# A minibinder interface on a Bacillus YdbC family protein

Target, a YdbC family protein from Bacillus (possibly one domain of it): MLKLIRCKSAEQKLQAFSEAQAKWAPLQNVSGFIRQWGGWMETEDGPEAVVLALWKSKHDYLNFMAEHHDEIYERTHQKGTFESINITLFEDPAEISETLQNNTPAPVPGR

Starting binder, 65 residues: MRRITLFPTAFGEDDDEYTAYALLAYVLYLAGGVELDEEDRKAVREFFAENPELKRIIERAIRNR

Here is the predicted structure of the unmutated complex.
Amino acid sequence: MLKLIRCKSAEQKLQAFSEAQAKWAPLQNVSGFIRQWGGWMETEDGPEAVVLALWKSKHDYLNFMAEHHDEIYERTHQKGTFESINITLFEDPAEISETLQNNTPAPVPGR
Amino acid sequence: MRRITLFPTAFGEDDDEYTAYALLAYVLYLAGGVELDEEDRKAVREFFAENPELKRIIERAIRNR
């Protein structure tokens, strides 16, 4: 499963948003989490954060959302660092290869 | 779309700026309706020539939508 996150942040909050992403390191220890990538994309309306997360299954992702997400999100102090958020989930009916699985830390904006 | 600046802590030491750029650009192209210029397309092709398994995962997930 892929999770695509797009966030708009006010210019004065870009650093706070970026710093919050580093506090998602506990995500690496969540069952079914594989990897995450993220960065700032320049747009005509200012920078937009783009984050891509890879999960073994939707079930593992939903369990994370139910049992771990809010505690980690609270600790990141991410609330109020973005003005909008768009989340898209892409399900793959085939299981994701374990050969891509590693323990690389990756931050995730909440929701 | 040429100007993606990575988060300071977004990736492990094995990922570089070019790798993350190509991946994010391709996902945005497939899912987000973003257009790629010729330099973007070249970077995407070069990255996924070396990472065919990751390409398959992304394409299966997005196309099955």
């Amino acid at each position: 499963m892929l999770k695509l996150i797009r966030c708009k942040s006010a210019e004065q909050k870009l650093q706070a948003f970026s710093e919050a992403q580093a506090k998602w390191a506990p995500l690496q220890n969540v069952s079914g989490f594989i990897r995450q990538w993220g960065g700032w994309m320049e747009t005509e309306d200012g920078p937009e954060a783009v984050v891509l997360a890879l999960w073994k299954s939707k079930h593992d992702y939903l369990n994370f959302m139910a049992e771990h997400h809010d505690e980690i999100y609270e600790r990141t102090h991410q609330k109020g660092t973005f003005e909008s958020i768009n989340i898209t989930l892409f399900e793959d009916p085939a299981e994701i290869s374990e050969t891509l699985q590693n323990n690389t830390p990756a931050p995730v904006p909440g929701r | 779309m040429r100007r993606i600046t990575l988060f300071p802590t977004a990736f492990g030491e094995d990922d570089d700026e070019y790798t993350a750029y190509a991946l994010l650009a391709y996902v945005l192209y497939l899912a987000g309706g973003v257009e790629l210029d010729e330099e973007d397309r070249k970077a995407v092709r070069e990255f996924f020539a070396e990472n065919p398994e990751l390409k398959r995962i992304i394409e299966r997930a997005i196309r099955n939508r």

## The site

The site centres on the target's β-strands. In the starting design, a short binder strand pairs with target Trp40 and Glu42, and binder Phe7 lies among target Phe17, Ser18, Gln21, Gly38, Gly39, Trp40, Ala49 and Val51. The binder's first helix crosses target Trp37, Leu52, Leu4 and Val50, while its third meets target Leu2, Phe90 and Asp92.

All structures and outcomes here come from prediction, and real binding may differ.

## The helices and adjoining loops

The first mutant combines Ala10→Val and Arg65→Ser, and predicted binding is essentially unchanged. Valine loses alanine's faint contact with target Gln36. Serine stays against target Phe90 and adds a hydrogen bond to the target's Glu91 backbone, without net benefit. The starting design remains the running best.

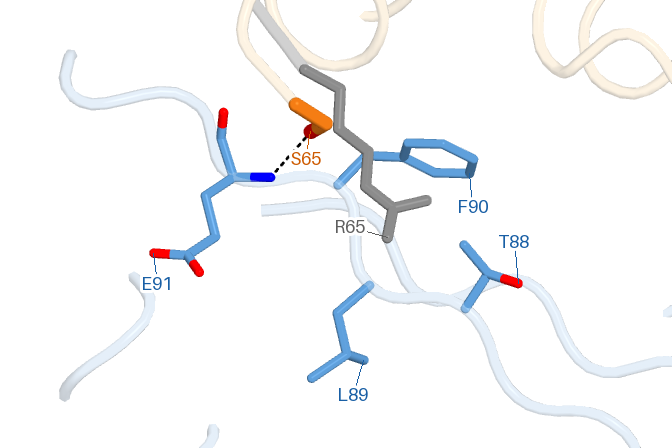
Arg65→Ser near target Phe90 and Glu91, with the old side chain gray, the new one orange and target residues blue. The close-ups each come from a single predicted structure, whose polar contacts are dashed; the discussion ignores those that don't recur across predictions.

Arg3→Ala, Leu28→Tyr and Arg65→Ala together give a poorer predicted binder. Originally, binder Arg3 pairs with the backbone of target Glu42, Leu28 rests against target Arg6, Met41 and Val50, and Arg65 touches target Phe90. The mutant cannot be placed reliably. Tyrosine may fit poorly in leucine's space, but no replacement can be singled out.

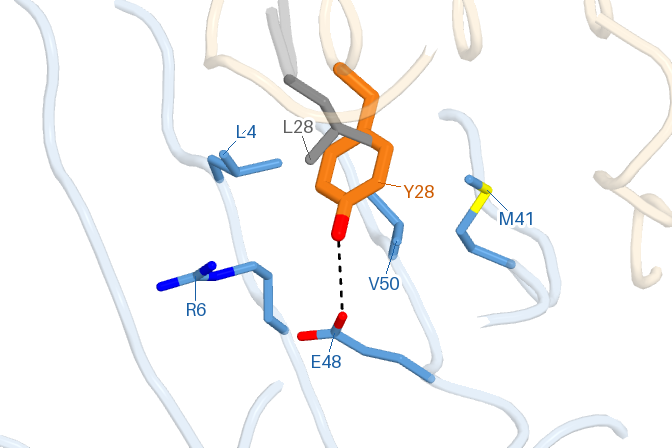
Leu28→Tyr beside target Arg6, Met41 and Val50.

Gly32→Arg is expected to reduce affinity sharply. The glycine only grazes target Arg6, yet replacing it leaves the binding mode uncertain. Arginine may bring like charges together, or this binder loop may need a backbone shape that glycine adopts easily.

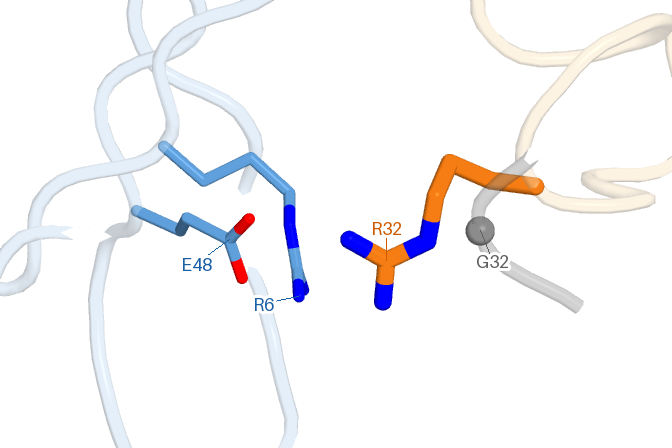
Gly32→Arg near target Arg6 and Glu48.

With Ile58→Met and Ala61→Lys, predicted binding is weaker. Both original residues touch target Leu2, and the alanine also meets target Phe90. No dependable complex emerges, so it is only an inference that lysine's charge suits this nonpolar patch poorly.

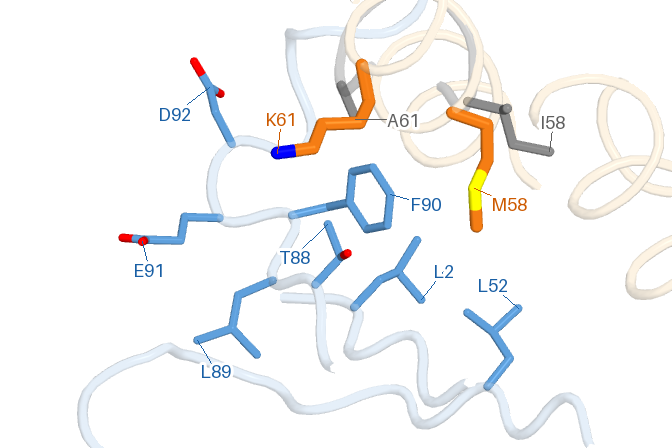
Ile58→Met and Ala61→Lys near target Leu2, Phe90 and Asp92.

Pro8→Lys with Ala61→Leu is favored by the calculation. Proline only brushes target Ser18, whereas lysine touches target Ala22 and forms a backbone hydrogen bond with it; unlike proline, it has an amide hydrogen to offer. Leucine keeps alanine's contacts with target Leu2 and Phe90 and extends to Glu91 and Asp92. Either change could outweigh the loss of binder Leu28's contact with target Arg6 and binder Asn64's with target Pro93. Both enter the running best.

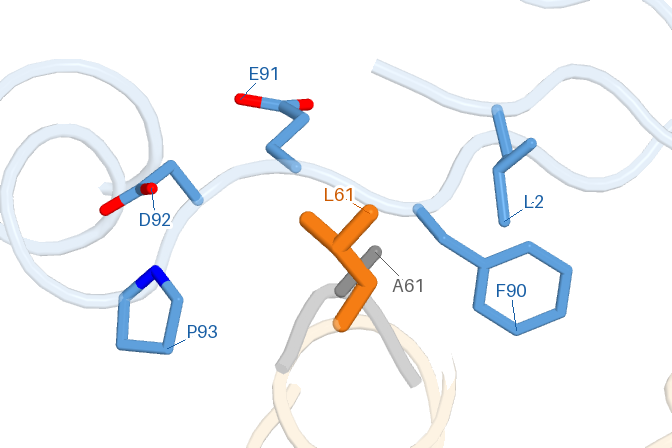
Ala61→Leu among target Leu2, Phe90, Glu91 and Asp92.

The mutant with Gly12→His and Ala31→Met is a poorer predicted binder. Histidine reaches target Arg35 and the Gln36 backbone, where glycine had no lasting contact, and methionine adds target Leu4 to alanine's contact with Phe90. However, binder Thr9 loses its hydrogen bonds to target Gln21 and Gln36, and binder Phe7 leaves target Val51. The new contacts seem to come at the expense of more useful ones.

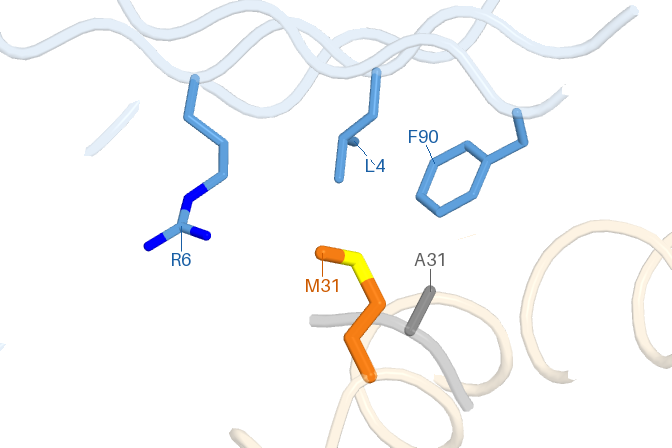
Ala31→Met beside target Leu4, Arg6 and Phe90.

## Around the target's Trp37

Leu23→Val is expected to enhance affinity and is carried forward. Both side chains lie against target Trp37, so the contacts do not explain the gain. The shorter valine may simply sit more comfortably against the indole ring.

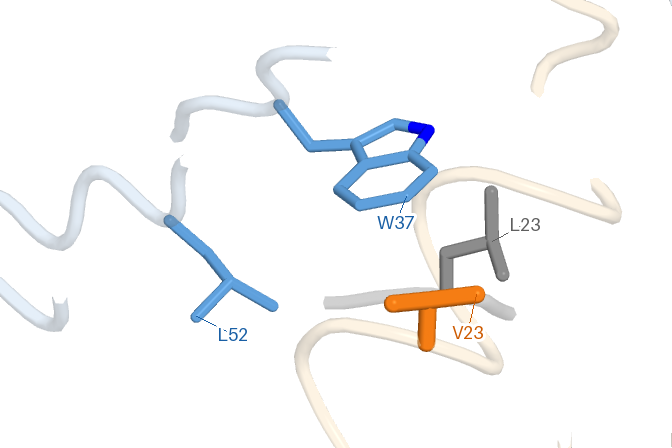
Leu23→Val near target Trp37 and Leu52.

Predicted binding weakens with Lys8→Arg and Thr9→Ser. Position 8 loses its backbone bond to target Ala22. Threonine touches target Gln21, Gln36 and Trp37 and hydrogen-bonds to both glutamines, whereas serine only skims target Ala22. Binder Ala10 and Gly32 also lose their bonds to target Gln28 and Arg6, respectively. Threonine's methyl group may help seat the loop, though the arginine could equally be responsible.

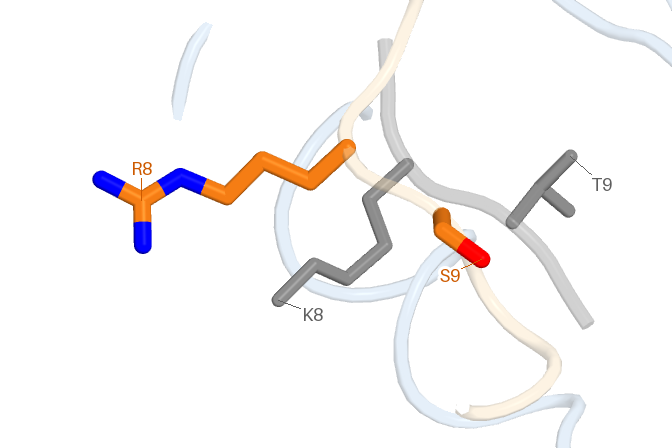
Lys8→Arg and Thr9→Ser, with the old binder laid onto the new pose and no target residue close enough to draw.

Leu24→Met with Arg65→His makes little difference to predicted binding, and neither is kept. Methionine retains leucine's contacts with target Trp37 and Gly38 and adds Leu52, while histidine takes over the contact with target Phe90. Binder Val27 trades target Leu4 for Leu2, which binder Leu61 releases, suggesting a rearrangement of comparable packing.

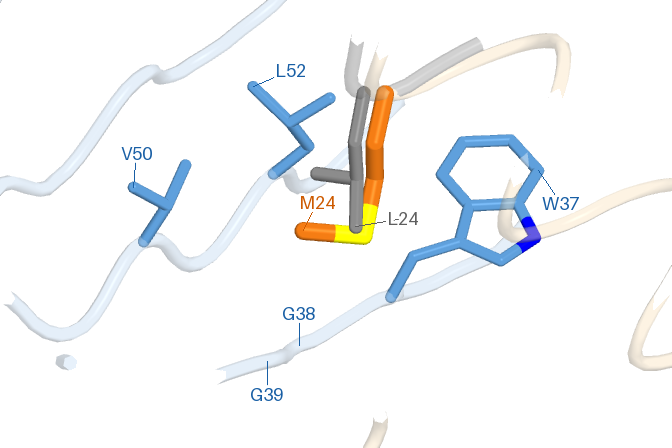
Leu24→Met beside target Trp37, Gly38 and Leu52.

## The paired strand and the pocket beside it

Arg3→Lys leaves predicted affinity about level, so the running best stands. The hydrogen bond to target Glu42 runs between backbones, and either basic residue supports it.

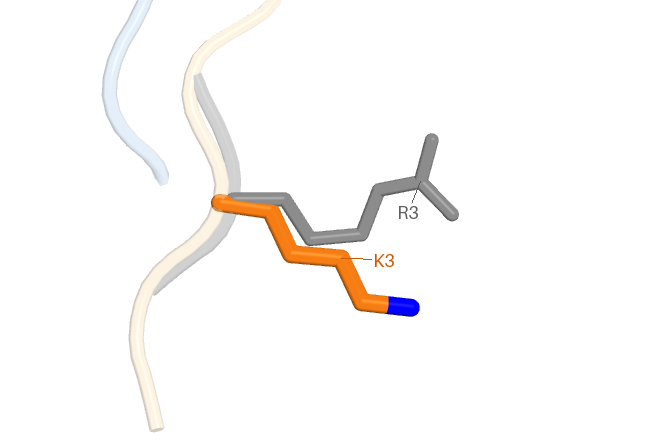
Arg3→Lys, with no target residue close enough to draw.

Phe7→Lys with Phe11→Met is strongly disfavored by the calculation. Binder Phe7 fills the pocket around target Gly38, Gly39, Trp40, Ala49 and Val51. Lysine instead forms a salt bridge with target Glu42 and a backbone bond with target Trp40. Methionine, replacing a residue that hardly met target Gln28, moves into the vacated pocket. The binder shifts, and its Arg3 and Thr5 lose their strand pairing. The aromatic ring probably helps hold the strand in register.

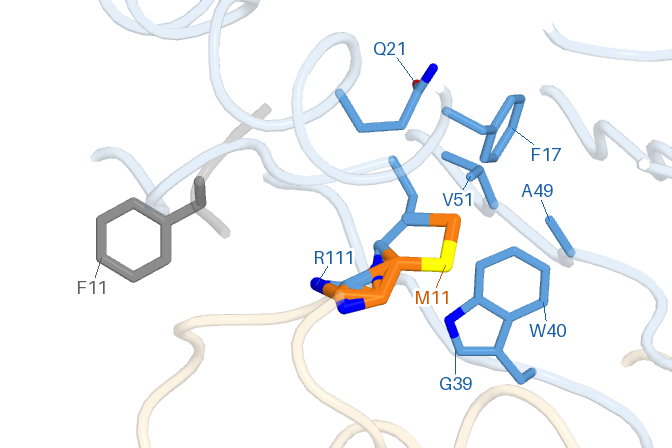
Phe11→Met among target Phe17, Gln21, Trp40 and Ala49, with the old binder laid onto the new pose.

## Around the target's Phe90 and Arg6

Combining Thr9→Leu, Ala31→Leu and Leu61→Trp gives a much poorer predicted binder. Leucine at position 9 still touches target Gln21 and Trp37 but lacks threonine's hydrogen-bonding hydroxyl. At position 31, alanine's contact with target Phe90 gives way to glancing contacts with Leu4 and Phe90. Tryptophan gains target Pro93 but gives up Met1 and Leu2, and binder Ile4 leaves target Gly39 and Met41. Added bulk may prevent close seating, though the individual effects are unresolved.

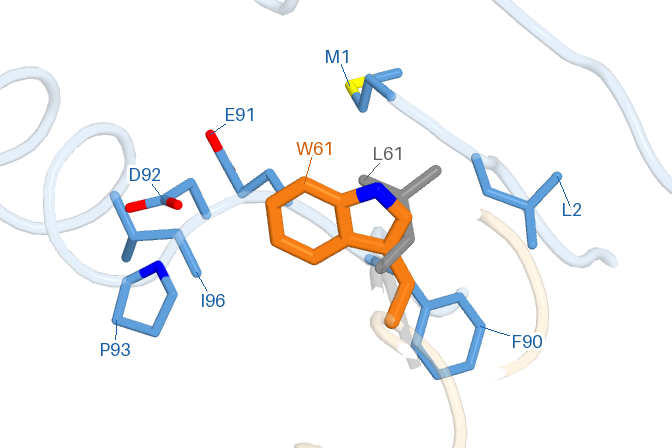
Leu61→Trp near target Leu2, Phe90, Asp92 and Pro93.

Leu28→Glu with Arg60→His is expected to reduce affinity greatly. Glutamate keeps leucine's contact with target Val50, touches Met41 and forms a salt bridge with Arg6. Histidine replaces arginine's salt bridge to target Asp92 with a hydrogen bond. Binder Gly32 loses its bond to target Arg6, and binder Ala10 its bond to target Gln28. The new ion pair may not repay these losses or the cost of placing charge against nonpolar residues.

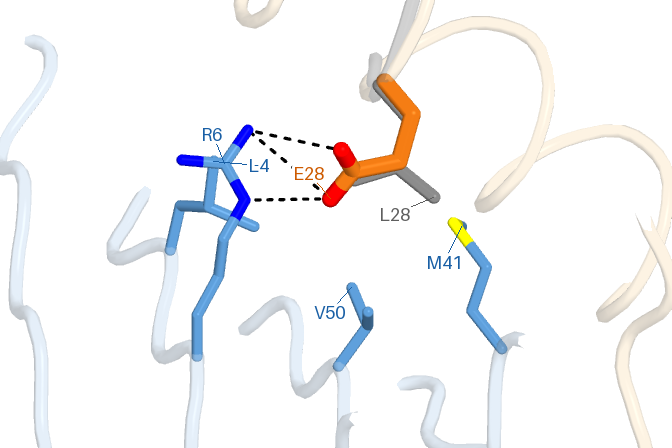
Leu28→Glu among target Arg6, Met41 and Val50.

## The long binder loop and its neighbours

For Lys8→Glu with Val23→Leu, predicted binding is weaker. Glutamate loses the backbone bond to target Ala22, and leucine adds target Leu100 to the Trp37 contact. Binder Arg60 also loses its salt bridge to target Asp92. The result agrees with the earlier preference for valine, although glutamate may contribute.

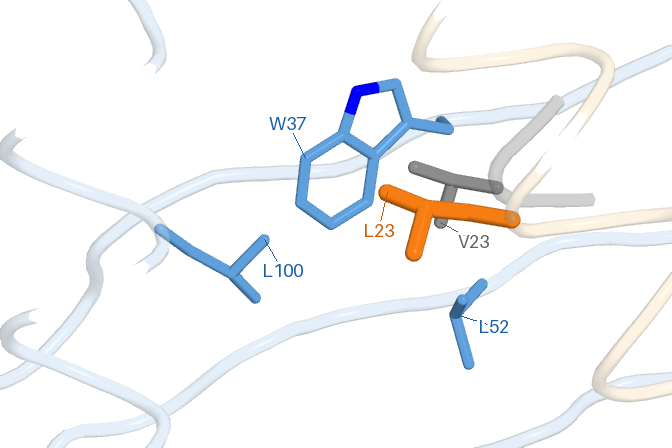
Val23→Leu near target Trp37, Leu52 and Leu100.

Arg3→Lys, Phe11→Gln and Asn64→Ser together make a better predicted binder, which becomes the running best. Lysine preserves the backbone pairing with target Glu42. Glutamine lightly touches target Gln28 and Gln36, where phenylalanine grazed Gln28, and serine meets target Pro93, which asparagine no longer reached. Since Arg3→Lys alone is neutral, the gain probably involves the other replacements, perhaps by removing a poorly buried ring or settling the binder's tail.

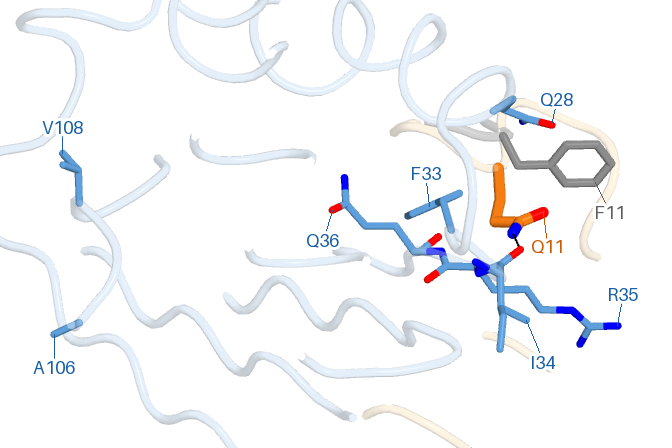
Phe11→Gln near target Gln28, Arg35 and Gln36.

Glu13→Pro has no appreciable effect on predicted binding and is not retained. Neither residue holds a contact with the target, and a new contact between binder Ile58 and target Leu2 brings no evident gain.

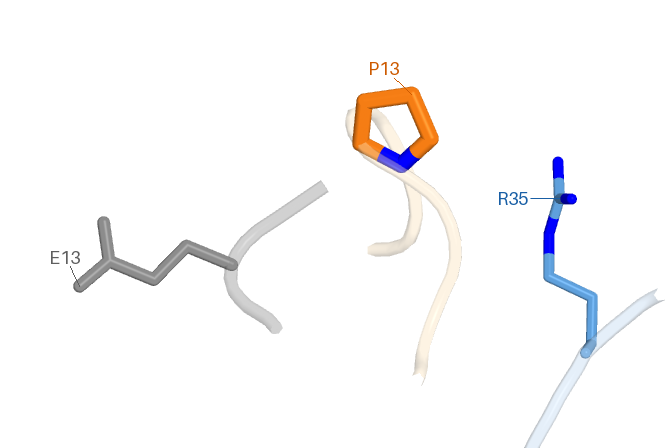
Glu13→Pro near target Arg35, with the old binder laid onto the new pose.

## The whole interface

The best design carries Arg3→Lys, Pro8→Lys, Phe11→Gln, Leu23→Val, Ala61→Leu and Asn64→Ser. It is a far better predicted binder than the start, with a confidently modelled interface.

Its sequence is: MRKITLFKTAQGEDDDEYTAYAVLAYVLYLAGGVELDEEDRKAVREFFAENPELKRIIERLIRSR

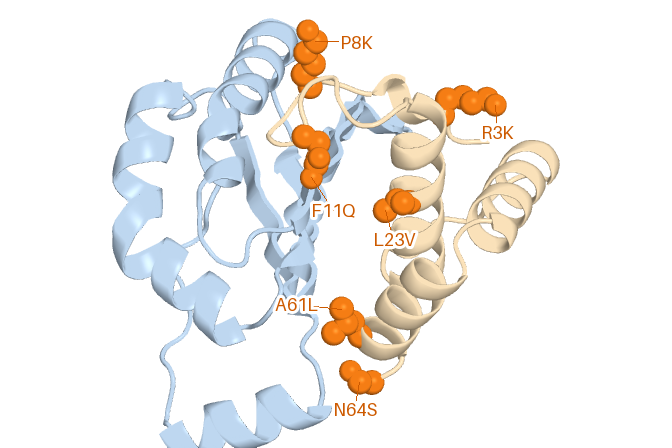
The final complex, with the target pale blue, the binder pale orange and side chains that differ from the start as orange spheres.

The predictions favor a binder strand paired with target Trp40 and Glu42, followed by aromatic Phe7 in the adjoining pocket. In the binder loop, they favor Lys8 at target Ala22, Thr9 hydrogen-bonded to target Gln21 and Gln36, and possibly a polar residue at position 11.

Along the binder helices, they favor modest nonpolar side chains: Val23 and Leu24 at target Trp37, Leu28 at target Val50, Ala31 at target Phe90, and Leu61 across target Leu2 and Phe90. Binder Gly32 beside target Arg6 and binder Arg60 paired with target Asp92 are worth preserving, while binder positions 13 and 65 appear tolerant.

The calculation disfavors arginine at binder position 32. It also disfavors mutants with charge at 7, 28 or 61, extra bulk at 28 or 31, tryptophan at 61, or loss of Thr9, although these all carry other replacements too. New contacts count for little in these predictions when they displace the strand pairing or the loop's hydrogen bonds.